The target is an immunity protein 35 domain-containing protein from Eubacteriales, and the sequence used may be a single domain of it. The site considered here spans a helical stretch, neighbouring strands and several loops. The binder is a nanobody (VHH) of 113 residues.

Target sequence: MEMLDFNTACEMAKKNLVKQEYKNGIDGIYDLGDKWLFFGRMFDIGVPDYGNTPITIDKDTGEIADYPLSDVDNFDRYYVAEEIRIPKEFEIVD

Starting design: DVQLVESGGGLVQPGGSLRLSCAASESDVSRNPMAWYRQGPGEQRELVAVILKRNYTSYADSVKGRFTISRDNAKNMVYLLMSNLRPEDTAVYYCNRGRSQPWGQGTQVTVSS

Computed backbone of the complex, before any changes:
């Protein structure tokens, strides 16, 4: 089964996050194993974001879903997840 | 072992406010995600608010717009400011780094008309 390309997932994530309320794009990426976890940024770097809800993209299917950290299982998976470096073309410009 | 001590609970009327405090006994709460949980009578413990390493926050739908989580890294403190309290917010409130850590005794919040 062909896995989704990571750079393609970043493009999909940025589009989804910007469409929501995270106009500045991707601010964090984590590896959940079967999914990538993407945090968006609503405000400029250095200004606190409040009420942030990340999204996941399934590595096999490309399915996008909100990943509310108020769900304890979601929080626990995030807590132990390994952070992935954001590719330069997706970094928020300071 | 990290030891977390909750305080600030009490009896309040509906519509009232309280600020809960969580004192950490070990270093640098700023380097770890921190969370507030609550458990009402006969209910399972639920996550109500989280604050991430870069002070990103997330809230349960039931408390969005009413509760605010924050931290003071200099004092190793995490706070939960609760506004417009409702009877259904009645619970013992706990803070934790992750649910695999030992739980503290919690602090009781009672919202009574």
């Amino acid at each position: 089964m062909e896995m989704l390309d990571f750079n393609t997932a970043c493009e999909m994530a940025k589009k989804n996050l910007v469409k929501q309320e995270y106009k500045n794009g991707i601010d964090g990426i984590y590896d959940l194993g079967d999914k990538w976890l993407f945090f968006g940024r609503m405000f400029d770097i250095g200004v606190p974001d409040y009420g942030n809800t990340p999204i996941t993209i399934d590595k096999d299917t490309g399915e996008i879903a909100d990943y509310p950290l108020s769900d304890v299982d979601n929080f626990d998976r995030y807590y132990v997840a390994e952070e992935i470096r954001i590719p330069k073309e997706f970094e928020i410009v300071d | 072992d990290v030891q977390l001590v909750e305080s600030g609970g009490g009896l309040v009327q509906p519509g009232g406010s309280l600020r809960l405090s969580c004192a950490a006994s070990e270093s640098d709460v700023s380097r770890n995600p921190m969370a507030w949980y609550r458990q009402g009578p006969g209910e399972q413990r639920e996550l109500v608010a989280v604050i991430l390493k870069r002070n990103y926050t997330s809230y349960a739908d039931s408390v969005k717009g009413r509760f605010t989580i924050s931290r003071d890294n200099a004092k190793n403190m995490v706070y939960l400011l609760m506004s417009n309290l409702r009877p259904e917010d009645t619970a013992v409130y706990y803070c934790n780094r992750g649910r695999s850590q030992p739980w503290g005794q919690g602090t009781q919040v009672t919202v009574s008309s």

Residues are numbered sequentially along each chain, without an antibody numbering scheme. Every structure and every verdict on binding is computed, and none is measured. Each variant carries one edit to the working design, the best design so far, and replaces it only if it is predicted to bind better.

## Variant 1: P33D

P33D, in CDR1, is predicted to leave the nanobody about as good a binder as before. The edit trades a rigid, nonpolar proline for a negatively charged aspartate. Neither version can be placed on the target with confidence, so there are no contacts to compare, and the tie says little about what this position prefers. The starting sequence remains the working design.

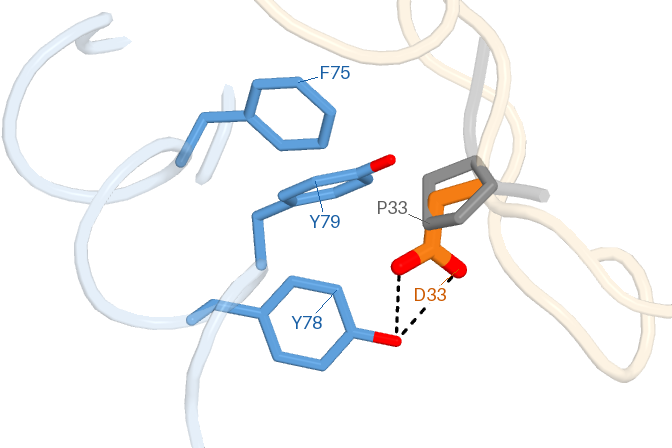
P33D is shown near target F75, Y78 and Y79, with the old side chain in gray, the new one in orange and target residues in blue. Throughout, dashed lines are the polar contacts of just the one model drawn; the discussion ignores those that don't recur across predictions.

## Variant 2: Y56W

For Y56W, in CDR2, predicted binding to the target is higher. With tyrosine here the binder has no reliable placement; with tryptophan it settles into one. W56 lies against target D27, G28, Y30 and F39, all in strands, and forms a hydrogen bond to D27.

Tryptophan offers a broad, flat ring system and an NH donor. Glycine has no side chain, so target G28 plausibly leaves room for the ring beside the aromatic Y30 and F39. Y56W is carried forward.

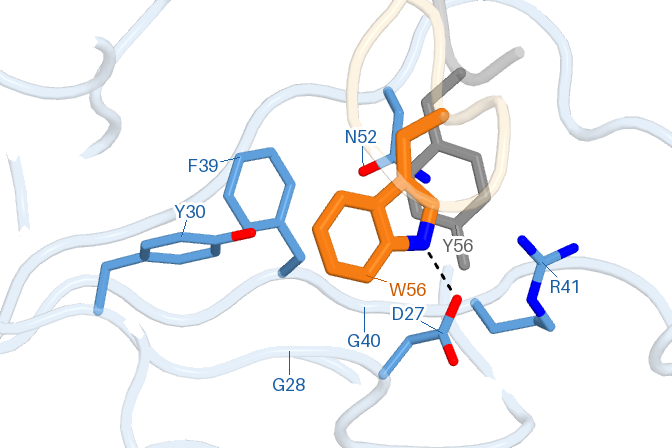
Y56W is shown with target D27, G28, Y30, F39, R41 and N52.

## Variant 3: K53F

The CDR2 edit K53F is predicted to weaken binding to the target. Binder K53 only grazes target Y30 and Y78, yet the model loses its defined binding position when phenylalanine replaces it. Such light contacts do not explain the loss, though the charge or flexibility of lysine may matter. K53 stays.

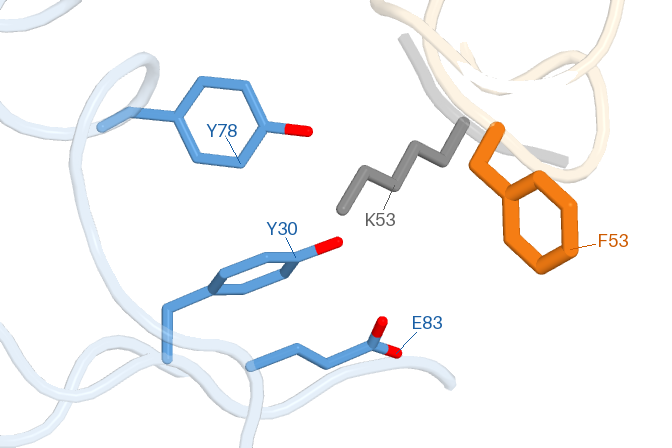
K53F is shown with target Y30, Y78 and E83.

## Variant 4: V50W

Grafting V50W onto the working design loosens its predicted grip on the target. Binder V50, in CDR2, rests against target F75, while the tryptophan variant has no dependable placement. A compact valine already reaches that ring, so a much larger side chain probably crowds it. The edit is dropped.

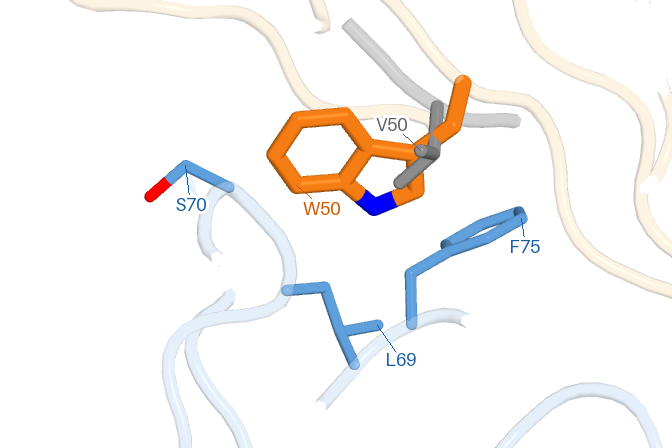
V50W is shown with target L69, S70 and F75.

## Variant 5: S58R

Following S58R, in CDR2, the modelled complex shows severely impaired binding. Binder S58 sits against L69 in a target loop, and with arginine the arrangement of the two proteins becomes uncertain. The long, positively charged side chain may be a poor fit where a short one approaches the loop closely. The working design is unchanged.

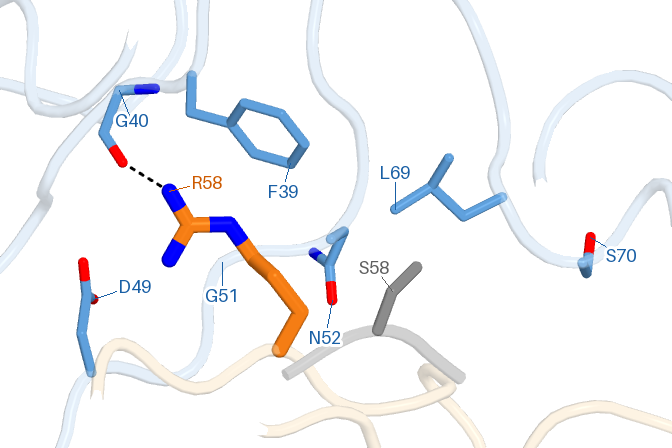
S58R is shown with target F39, G51, N52, L69 and S70.

## Variant 6: P33L

P33L is predicted to make the nanobody a weaker binder. In the working design, P33 nestles against F75, Y78 and Y79, an aromatic cluster on the target's helical face. Leucine is also nonpolar, but gives no well-defined complex. Proline stacks well on aromatic rings and stiffens its own loop, and either property may be what leucine lacks. P33 stays.

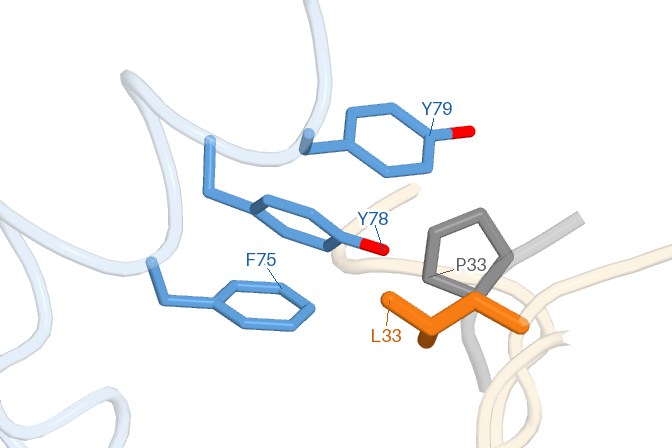
P33L is shown with target F75, Y78 and Y79.

## Variant 7: N32W

For N32W, in CDR1, expected binding is lower. Binder N32 makes only glancing contact with target Y79. A tryptophan could in principle add ring packing, but the variant cannot be positioned reliably. The old contact is too slight to account for this; the added bulk may disturb the loop next to P33. The edit is not kept.

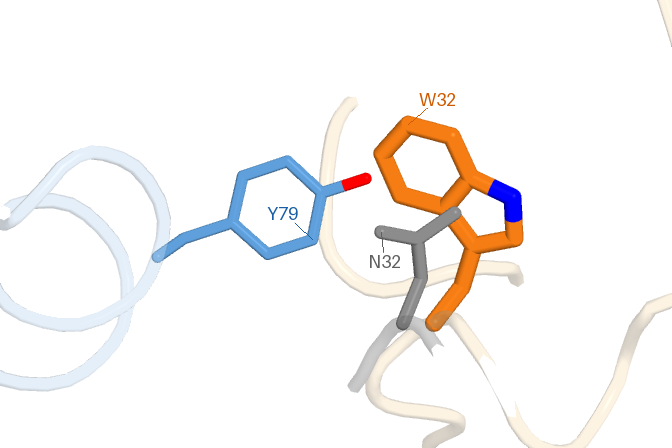
N32W is shown with target Y79.

## Variant 8: P33Y

The CDR1 edit P33Y weakens predicted binding to the target. It puts a large aromatic side chain where proline meets target F75, Y78 and Y79, and no trustworthy binding position remains. An aromatic patch does not necessarily welcome another aromatic ring, and this one may have room only for something compact. Proline is retained.

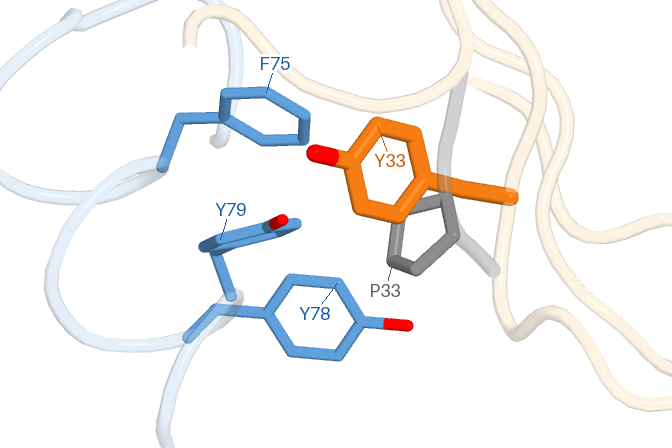
P33Y is shown with target F75, Y78 and Y79.

## Variant 9: P33F

Introducing P33F into the working design is expected to loosen its hold on the target. The packing of proline against target F75, Y78 and Y79 again gives way to an uncertain complex, and the edit is dropped. Phenylalanine is tyrosine without the hydroxyl, so that polar group is unlikely to be the main problem with P33Y.

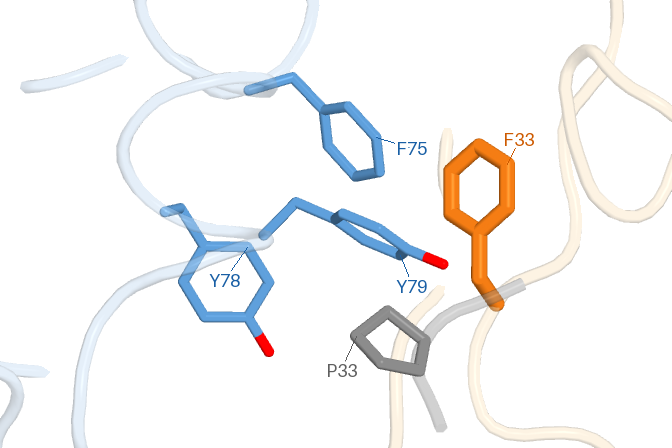
P33F is shown with target F75, Y78 and Y79.

## Variant 10: L52F

Following L52F, in CDR2, the complex shows a large drop in predicted binding. Binder L52 fits among target F39, L69 and Y78, where a strand, a loop and a helix come together. With phenylalanine the binder has no settled placement. Both side chains are hydrophobic, which points to shape: a longer, flat ring probably cannot occupy the space that suits branched leucine. L52 stays.

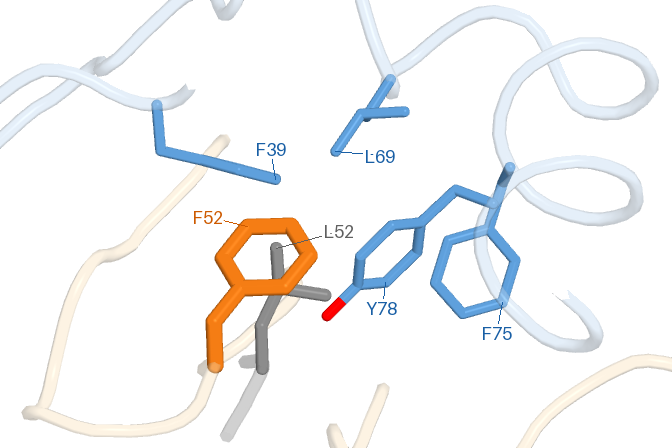
L52F is shown with target F39, L69, F75 and Y78.

## Variant 11: K53Y

K53Y leaves the nanobody a weaker binder in the prediction. The faint contacts of lysine with target Y30 and Y78 are replaced by no dependable interface. Tyrosine can form hydrogen bonds, yet like phenylalanine it falls short, so a polar tip on a ring does not appear to substitute for lysine. The edit is set aside.

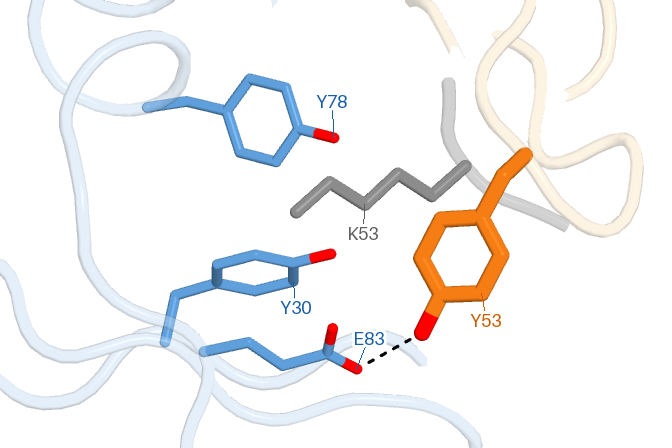
K53Y is shown with target Y30, Y78 and E83.

## Variant 12: W56R

For W56R, computed binding to the target is lower. Binder W56 covers target D27, G28, Y30 and F39 and hydrogen-bonds to D27. Arginine could in principle pair with that aspartate, but the model finds no convincing position for the variant. A complementary charge apparently cannot make up for the lost ring surface. W56 stays.

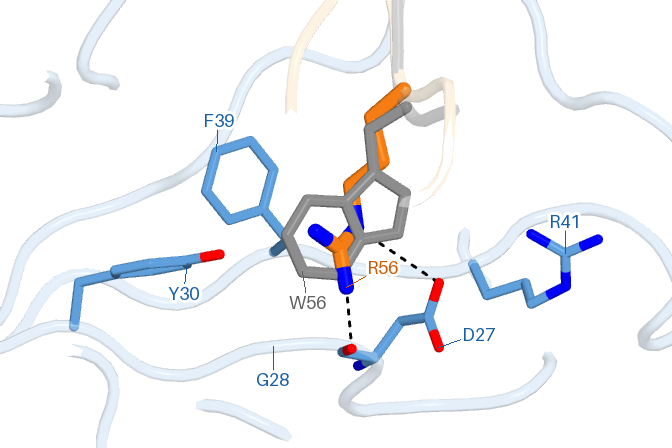
W56R is shown with target D27, G28, Y30, F39 and R41.

## Variant 13: K53V

The CDR2 edit K53V is expected to weaken binding. Lysine brushes target Y30 and Y78, whereas valine leaves the binding position unresolved. Valine is small, so excess bulk cannot explain all the losses at this position. Every replacement tried removes a long, flexible, positively charged side chain, and target E83 nearby could favor that charge. K53 is retained.

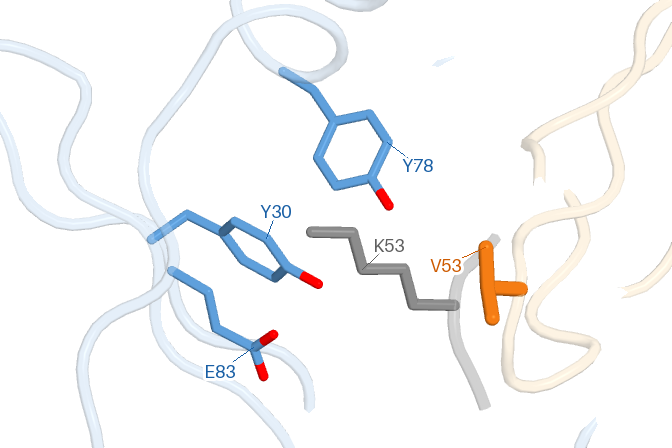
K53V is shown with target Y30, Y78 and E83.

## Variant 14: P33V

Adding P33V to the working design loosens its modelled grip on the target. Valine is close to proline in size, yet the fit against target F75, Y78 and Y79 is lost along with any firm placement. Taken with leucine, tyrosine and phenylalanine, this suggests that proline's ring shape or backbone restraint matters more than size alone. P33 stays.

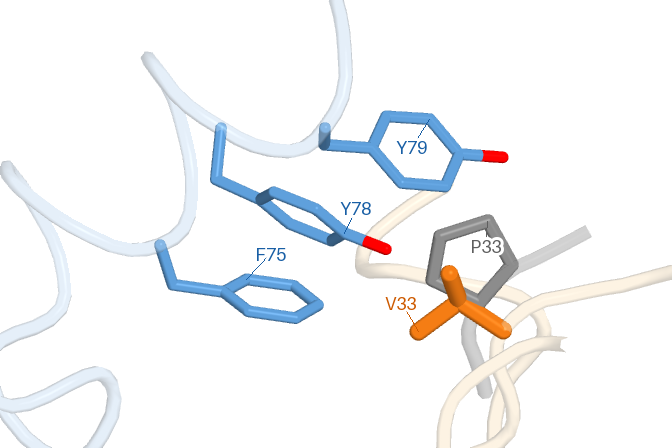
P33V is shown with target F75, Y78 and Y79.

## Variant 15: W56N

Following W56N, the complex shows impaired binding in the prediction. Asparagine could still donate a hydrogen bond to target D27, but it is too small to cover G28, Y30 and F39 as tryptophan does, and the variant has no reliable placement. As with arginine, a polar partner for D27 seems insufficient without the broad ring. The edit is dropped.

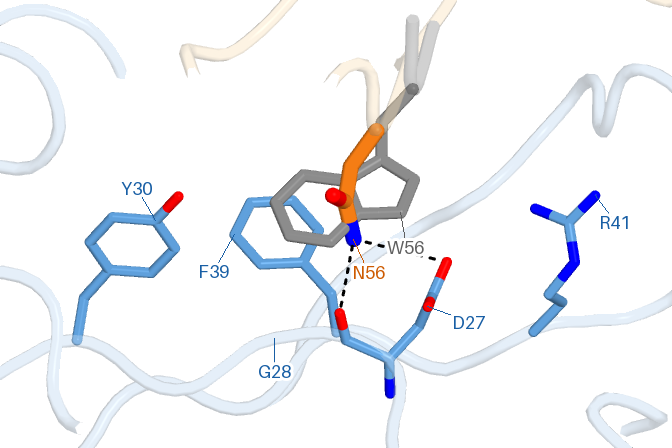
W56N is shown with target D27, G28, Y30, F39 and R41.

## Variant 16: G98V

G98V, in CDR3, makes the nanobody a stronger predicted binder. Glycine here scarcely reaches target F75 and Y79, while valine packs directly against F75. Binder V50 gives up its own contact with that ring.

Hydrogen bonds also appear in CDR2: from binder K53 to target Y30, from the backbone of binder R54 to target R41, and from binder S58 to the backbone of target L69. The valine probably fills a gap beside F75 and shifts how the whole binder sits, so the gain may be partly indirect. G98V joins Y56W in the working design.

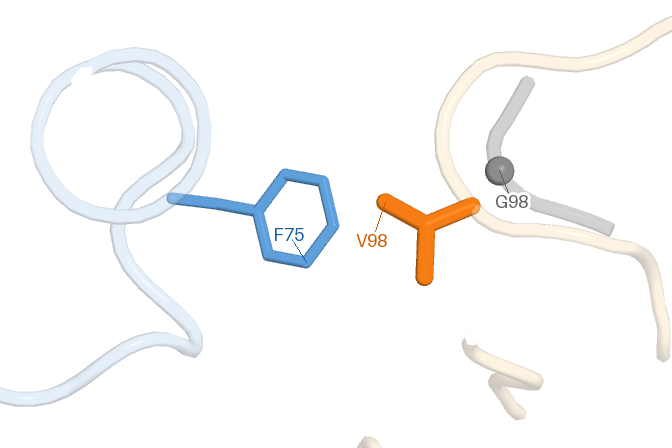
G98V is shown with target F75, with the old binder laid onto the new pose.

## Variant 17: R99A

For R99A, in CDR3, predicted binding is much lower. Binder R99 lies along V72 and D76 on the target's helical face and forms a salt bridge with D76. Alanine has neither the reach nor the charge, and the complex is no longer well defined. R99 appears to be an anchor, although this edit cannot separate the value of its packing from that of its charge. R99 stays.

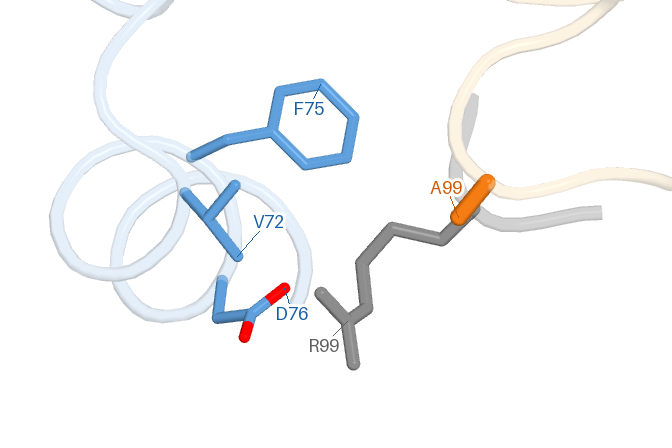
R99A is shown with target V72, F75 and D76.

## Variant 18: S58D

The CDR2 edit S58D greatly strengthens predicted binding to the target. Serine touches target L69 and hydrogen-bonds to its backbone. Aspartate keeps that bond and, in place of the packing on L69, contacts target T53 and hydrogen-bonds to it. A short carboxylate can accept hydrogen bonds in several directions, which plausibly lets it bridge these two target loops in a way that neither serine nor arginine does.

Other contacts shift too. Binder W56 now also reaches target N52, and binder Y59 leaves target G51. Binder R54 moves its salt bridge from target E83 to D27 and comes close to the like charge of target R41. The gain may therefore reflect more than the new bond alone. S58D is carried forward.

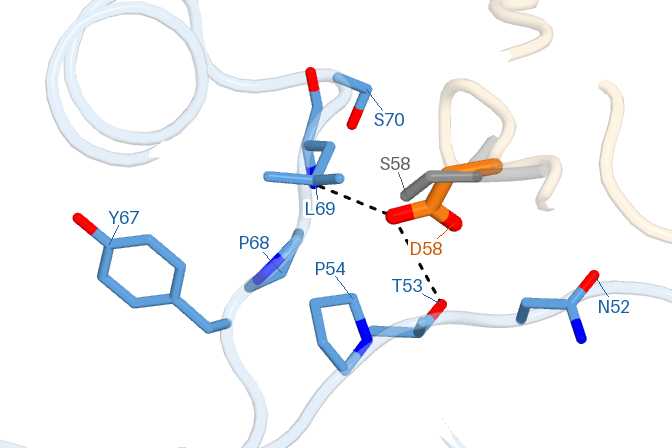
S58D is shown with target N52, T53, Y67, P68, L69 and S70.

## Variant 19: W56R

Grafting W56R onto the working design, which now includes V98 and D58, sharply loosens its predicted grip. Binder W56 hydrogen-bonds to target D27 and spreads over D27, G28, Y30, F39 and N52. With arginine, the binder again cannot be placed with confidence. The improvements elsewhere do not appear to make the tryptophan dispensable, and it stays.

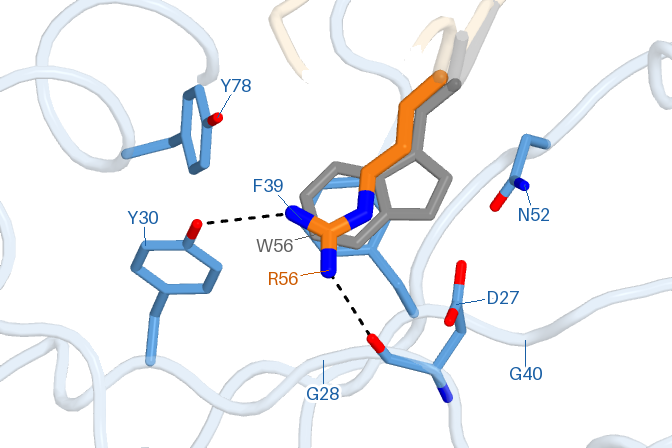
W56R is shown with target D27, G28, Y30, F39 and N52.

## Final design

The best design carries Y56W, S58D and G98V. It is predicted to bind far better than the starting design and, unlike it, has a confidently modelled interface.

Final sequence: DVQLVESGGGLVQPGGSLRLSCAASESDVSRNPMAWYRQGPGEQRELVAVILKRNWTDYADSVKGRFTISRDNAKNMVYLLMSNLRPEDTAVYYCNRVRSQPWGQGTQVTVSS

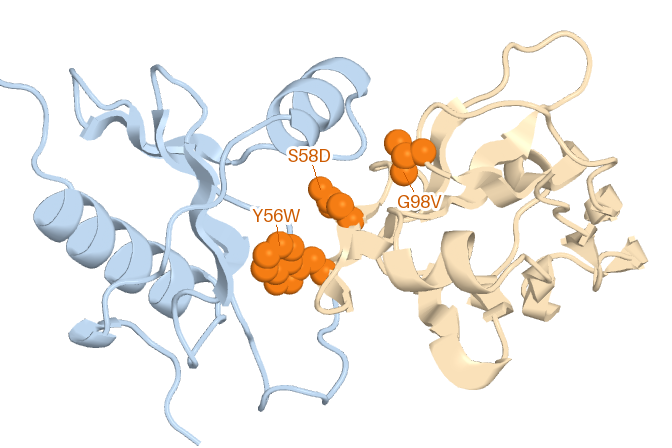
The whole final complex is shown with the target in pale blue, the binder in pale orange and the side chains that differ from the start as orange spheres.

## What the predictions favor

On the target's strands, the predictions favor a broad aromatic ring with a hydrogen-bond donor at binder position 56. Tryptophan covers the surface around target G28, Y30 and F39 while bonding to D27, and it outperforms tyrosine, arginine and asparagine. Nearby, they favor lysine at binder position 53, which in the final model hydrogen-bonds to target Y30 and forms a salt bridge with E83.

At the target's loops, they favor a short, acidic side chain at binder position 58, linking target T53 to the backbone of L69. Binder R54 pairs with target D27, the backbone of binder T57 bonds to target N52, and framework L47 rests on target S70, but no variant tests these three binder positions.

Against the aromatic cluster of target F75, Y78 and Y79, the predictions favor compact nonpolar side chains: proline at binder position 33, leucine at 52 and valine at 98. At the edge of that cluster, they favor arginine at binder position 99, reaching across target V72 to pair with D76.

The changes to avoid, by these predictions, are large aromatic side chains at binder positions 32, 33, 50 and 52, aliphatic stand-ins for P33, hydrophobic or aromatic replacements for K53, arginine at 56 or 58, and shortening R99 to alanine. Although the site is rich in aromatic residues, position 56 is the only one tested where a larger ring improves predicted binding.